Mutating a minibinder against the phosphocarrier protein HPr

The target was the phosphocarrier protein HPr from the Terrabacteria group.

Target sequence: MYTEKIVIKNKTGLHARPASELVELSSKFQSEIILMVEDDDEVNAKSIISVLSGGIMPDTEVLLQVEGTDEKEAGAALSEFLHNLPD

Starting binder sequence: SNAEQKEVARLYDMQPKESAELLARLIKEAKNSKSPKVKGKYLEYKEGAPIVIATLKAKKKKELARLRKKAKLEALLNQ

The predicted pose of the binder on its target:
Amino acid sequence: MYTEKIVIKNKTGLHARPASELVELSSKFQSEIILMVEDDDEVNAKSIISVLSGGIMPDTEVLLQVEGTDEKEAGAALSEFLHNLPD
Amino acid sequence: SNAEQKEVARLYDMQPKESAELLARLIKEAKNSKSPKVKGKYLEYKEGAPIVIATLKAKKKKELARLRKKAKLEALLNQ
């Protein structure tokens, strides 16, 4: 299982366009991709409803969890995306 | 502080508005799509949209309550 703690640093957080892009990227992989958020929310990165409901704000720490046959590739891709969110 | 609380409220108000706009567009695209895969998402989006909005409103209330409690504790410590 790939795991990484990432702090969301863009000015708007994971909403609207970044949320759509996350879902699109995550859906390319076979692995299960979960963002664990404080307050015990699990966000399924392949579901736009789940990502939008997460309400992930700037400066939120998420735990990226990726498990599957392509978890290393998916984890690297998701890590790069989350570290480079546009403002 | 009141400034911090106002910024949190602004961000949490912006997210539901932008999410509602995105979901409305996704619902329209799914309803009108010729792709069975895309059209199959219509019900998910339509039923999920009010859940997203309600969830974000609840998170706003929870975060503002946390910040008010934090501000009260900080004021007590600075007496």

All structures and binding outcomes described here were predicted by computation rather than measured.

The first mutant combined E44→D and T55→I in the binder's second helix. E44 had grazed target S47 and I49, and T55 had rested against target S53. The pair was expected to reduce affinity greatly. No reliable bound arrangement emerged, so neither mutation could be singled out, and the starting design remained the current lead.

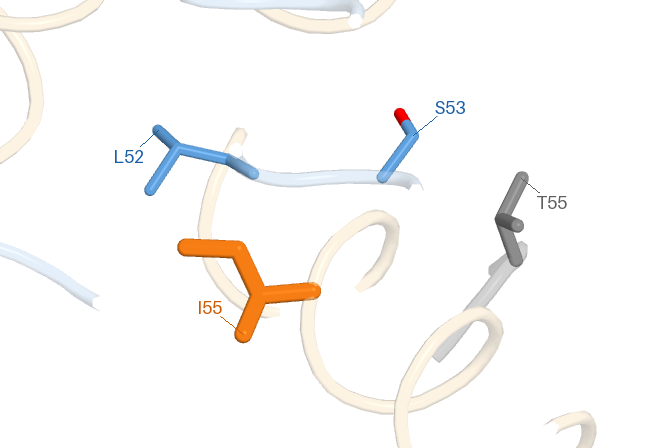
T55→I beside target L52 and S53, overlaid on the earlier design's pose, with the old side chain gray, the new one orange and target residues blue. Dashes in these pictures mark polar contacts in a single prediction; the text follows the consensus of the predictions, so the two can differ.

Next, S35→D changed a binder loop residue that had no lasting contact with the target. It was expected to enhance affinity and was carried forward. The aspartate made no steady contact either, so the interface did not explain the gain.

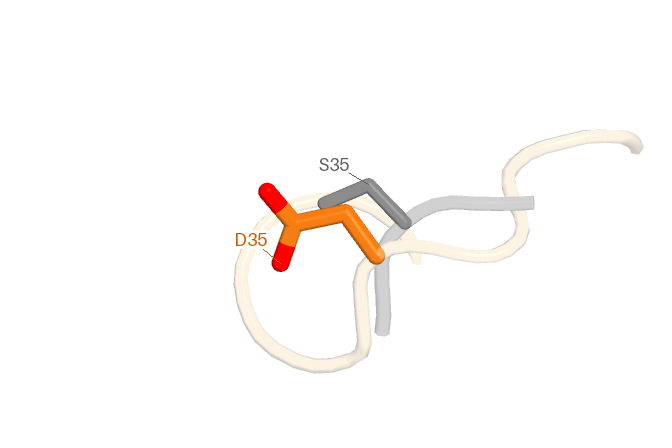
S35→D, with no target residue near enough to draw.

K59→H replaced a second-helix lysine that formed a salt bridge with target D41 and lay against target G54. Reduced affinity was predicted, and the lysine stayed. Histidine hydrogen-bonded to the backbone of target S53 and G54, but this shorter, mostly uncharged side chain probably could not make up for the lost charge pair.

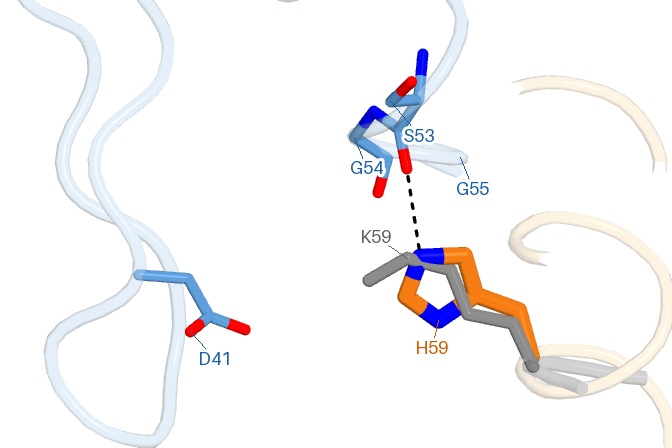
K59→H with target D41, S53, G54 and G55.

A3→P and Y12→W came together in the binder's first helix, where A3 had no stable target contact and Y12 leaned on target M57. This mutant was expected to enhance affinity and became the current lead. P3 stayed out of the interface, while W12 covered target G55 as well as M57, and binder L11 left M57. The larger ring plausibly suited the surface exposed at a glycine, though its effect was not separated from the proline's.

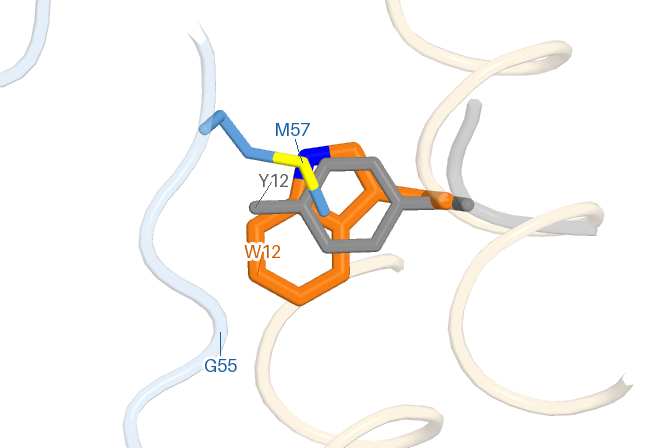
Y12→W with target G55 and M57.

Another first-helix pair, L11→E and L23→F, replaced leucines touching target P58 and L52, respectively. A large drop in affinity was expected, and neither was kept. E11 only brushed target M57, while F23 reached target I49 and L52. Binder Q15 gained contact with target G55, but binder M14 and Q15 lost their interactions with target T12, and binder S19 left target L52. The new charge and bulk may have unsettled the helix's seating.

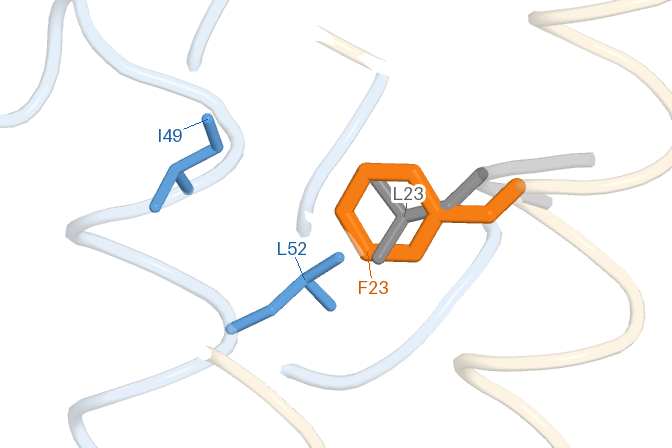
L23→F with target I49 and L52.

W12→Y was then paired with L22→A. Binder W12 had covered target G55 and M57, and L22, farther along the first helix, had nestled among target A16, I48 and L52. The combination was expected to reduce affinity and was discarded. Y12 retained only M57, A22 scarcely reached A16, and binder K59 lost hydrogen bonds to the backbone of target S53 and G54. Both mutations shrank the nonpolar contact surface, so either could have contributed.

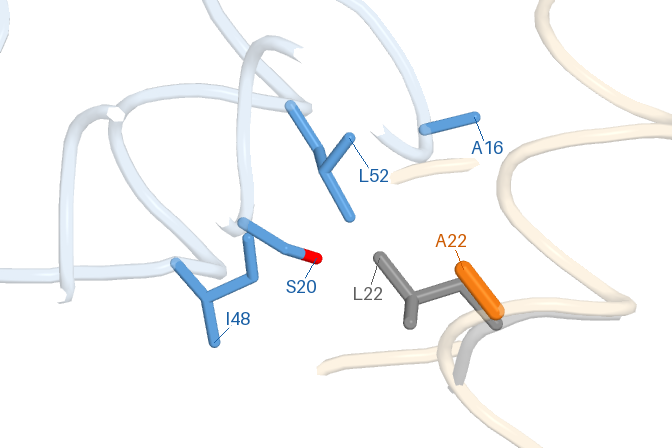
L22→A with target A16, S20, I48 and L52.

L56→K altered a second-helix leucine that lightly touched target L52, S53 and G55. Predicted affinity fell sharply, leaving the current lead in place. The mutant could not be placed confidently on the target. Lysine may have brought a charge where nothing could balance it, or disturbed the binder's own packing.

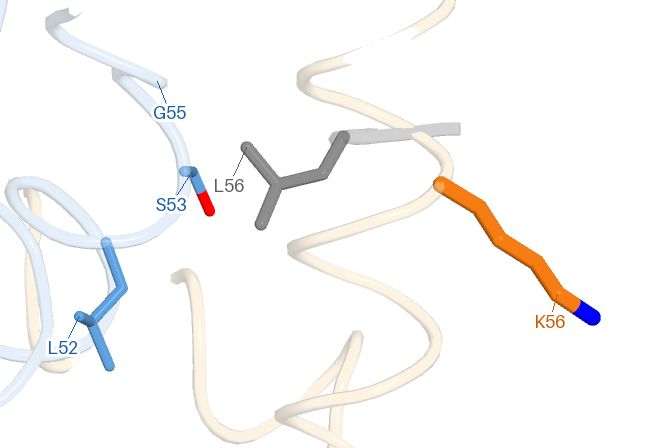
L56→K overlaid on the earlier design's pose, with target L52, S53 and G55.

In the same helix, Y45→M replaced a ring lying against target I48. This was expected to reduce affinity, so tyrosine was retained. Methionine still met I48, binder L23 gained contact with target I49, and binder E44 hydrogen-bonded to target S47. These additions did not explain the loss; perhaps the rigid ring fitted better than a flexible chain.

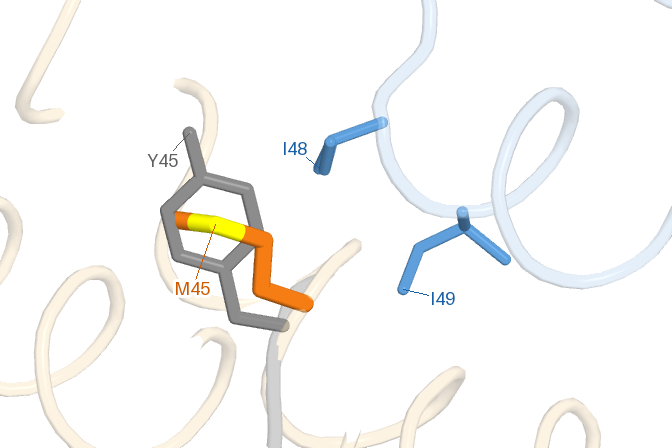
Y45→M with target I48 and I49.

L11→E then appeared alone, replacing the binder leucine against target P58. Affinity was expected to fall, though less than when L23→F accompanied it, and the mutation was dropped. E11 only skimmed target M57. Binder M14 left target T12, and binder Q15 lost hydrogen bonds to the backbone of target T12 and I56. The leucine's nonpolar contact probably helped hold those neighbours in position.

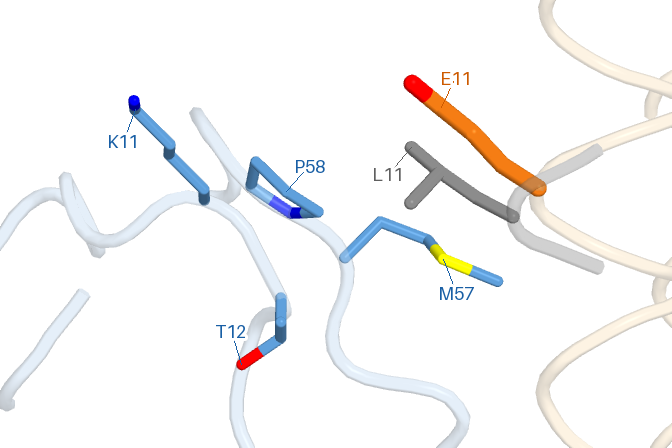
L11→E with target K11, T12, M57 and P58.

M14→Q and V52→Y changed one residue in each of these binder helices. M14 had touched target T12, and V52 had sat against target I49 and L52. Together they were expected to reduce affinity substantially and were rejected. Q14 had no steady contact, and Y52 shifted to target L52 and S53. Although new contacts appeared elsewhere, binder L11 left target P58, and binder Q15 and E18 lost hydrogen bonds to target I56 and H15, respectively. The bulky tyrosine may have displaced the binder, but losing methionine could also have mattered.

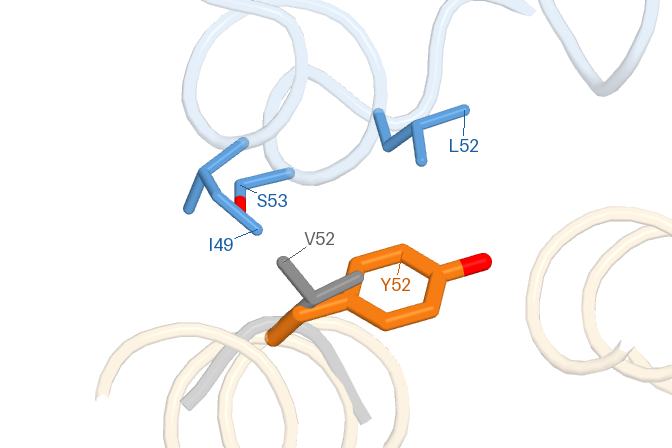
V52→Y with target I49, L52 and S53.

V8→A and P16→R changed two first-helix residues without persistent target contacts. The mutant was expected to enhance affinity greatly and became the current lead. Neither new residue engaged the target steadily, although binder M14 now also touched target H15. Proline within a helix interrupts backbone hydrogen bonding, so removing it may have steadied the binding helix, but neither mutation was tested alone.

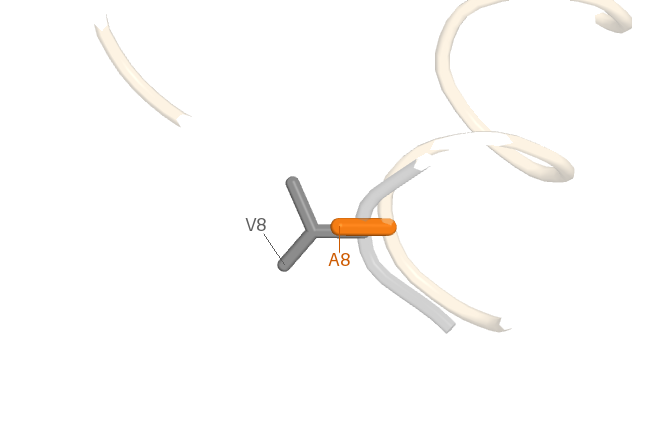
V8→A, with no target residue within drawing distance.

W12→F and E18→D followed in the first helix, where W12 covered target G55 and M57 and E18 hydrogen-bonded to target H15. Affinity was expected to stay about the same, and the current lead stood. F12 kept only M57, and the shorter D18 barely reached target H15 and A16. The two lost interactions thus seemed dispensable in this combination.

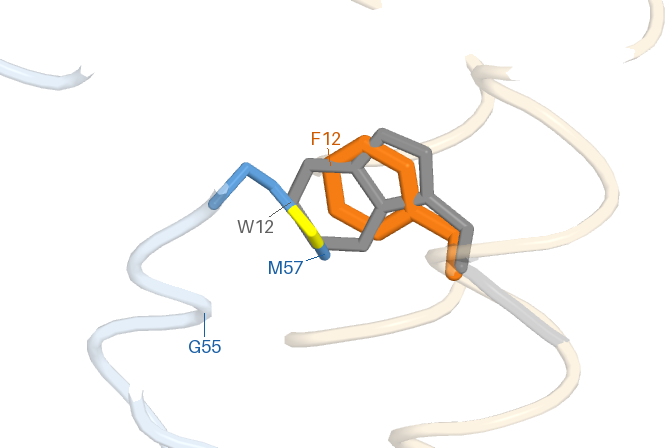
W12→F with target G55 and M57.

L23→T and K62→S replaced the binder leucine against target L52 and a second-helix lysine salt-bridged to target D39. Little change in affinity was predicted, and neither was adopted. T23 only grazed target I49 and L52, and S62 had no stable partner. New contacts from binder L22 to target L52 and binder Y45 to target I49 may have compensated.

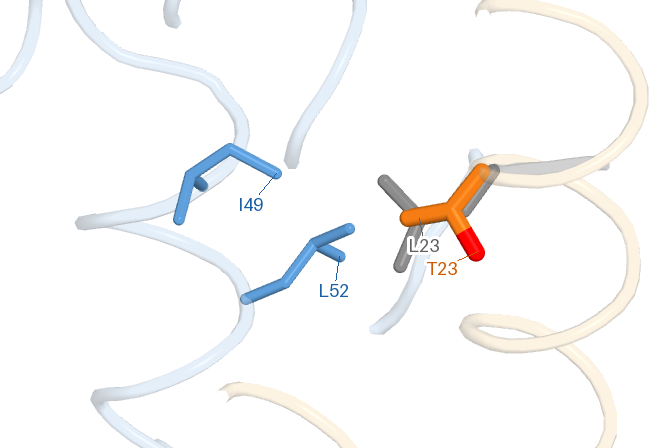
L23→T with target I49 and L52.

S19→L enlarged a small first-helix residue lying against target L52. It was expected to reduce affinity markedly, so serine stayed. Leucine still touched L52, and the second helix gained contacts, but binder L11, W12 and M14 lost target P58, G55 and T12, respectively. The extra bulk probably wedged the first helix away.

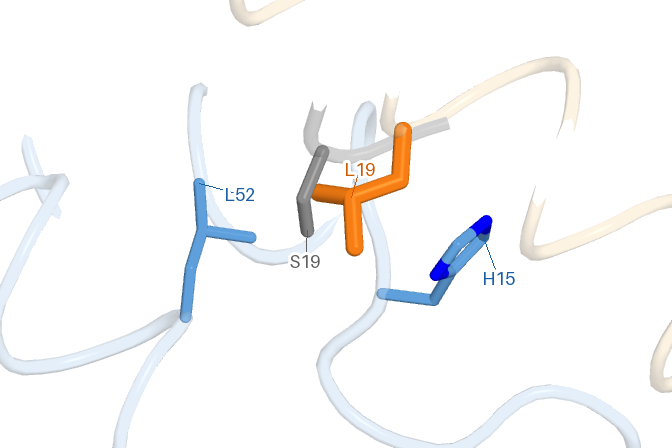
S19→L with target H15 and L52.

Q15→L replaced a first-helix glutamine that contacted target H15 and M57 and hydrogen-bonded to the backbone of target I56. Expected affinity was essentially unchanged, and glutamine was retained. Leucine lay against target H15, G55 and M57, so added nonpolar packing apparently offset the missing hydrogen bond.

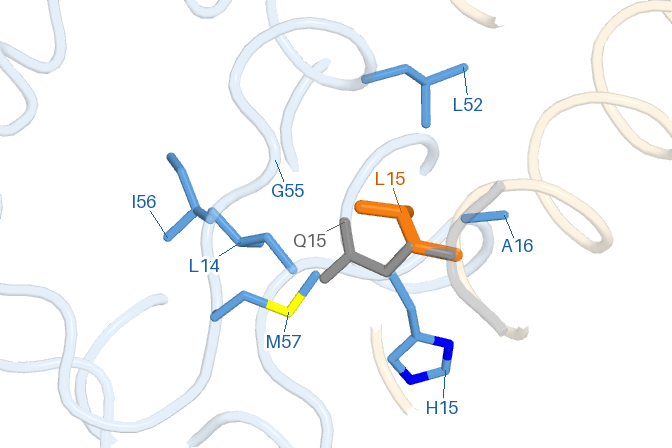
Q15→L with target L14, H15, A16, L52, G55, I56 and M57.

L11→K and L56→K replaced the binder leucine on target P58 and the one skirting target L52, S53 and G55. A steep reduction in affinity was expected, and both were discarded. No dependable complex was modelled. Because L56→K alone had done the same, the result said little about lysine at position 11.

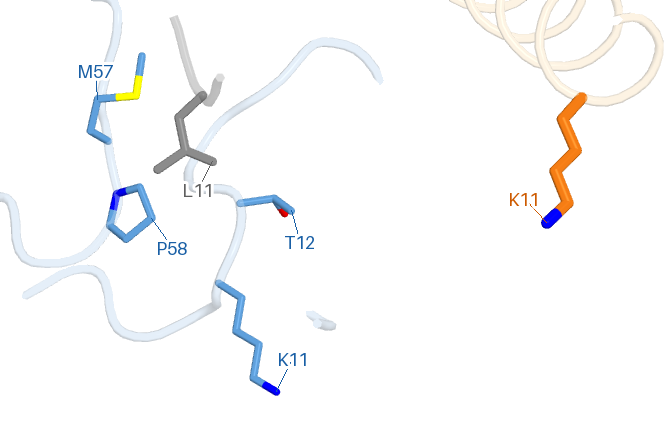
L11→K overlaid on the earlier design's pose, with target K11, T12, M57 and P58.

The best design carried A3→P, V8→A, Y12→W, P16→R and S35→D. Its interface was confidently modelled, and its predicted affinity was far above the starting design's.

Final binder sequence: SNPEQKEAARLWDMQRKESAELLARLIKEAKNSKDPKVKGKYLEYKEGAPIVIATLKAKKKKELARLRKKAKLEALLNQ

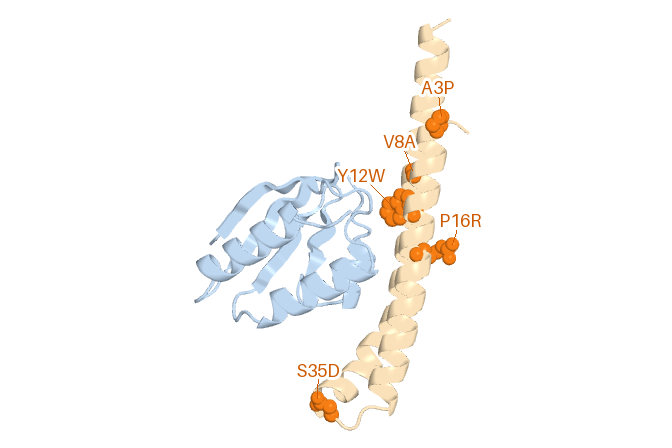
The final complex, with the target pale blue, the binder pale orange and side chains differing from the start as orange spheres.

Overall, the predictions favored nonpolar coverage of two target patches. Binder L22, L26, Y45 and V52 covered the helical patch of I48, I49 and L52, with tyrosine preferred to methionine at 45. Binder L11, an aromatic residue at 12 and glutamine or leucine at 15 covered the loop around G55, M57 and P58, with binder M14 nearby on target T12 and H15. The predictions also favored a small residue at binder position 19, leucine at 56 and lysine at 59 opposite target D41, whereas binder positions 18, 23 and 62 tolerated smaller residues in the pairs tested. They disfavored glutamate at 11, lysine at 56, bulk at 19 and, less certainly, alanine at 22 or large rings at 23 and 52. Positions outside the interface mattered too: aspartate at 35 and the pairing of A8 with R16 both enhanced predicted affinity without steadily touching the target.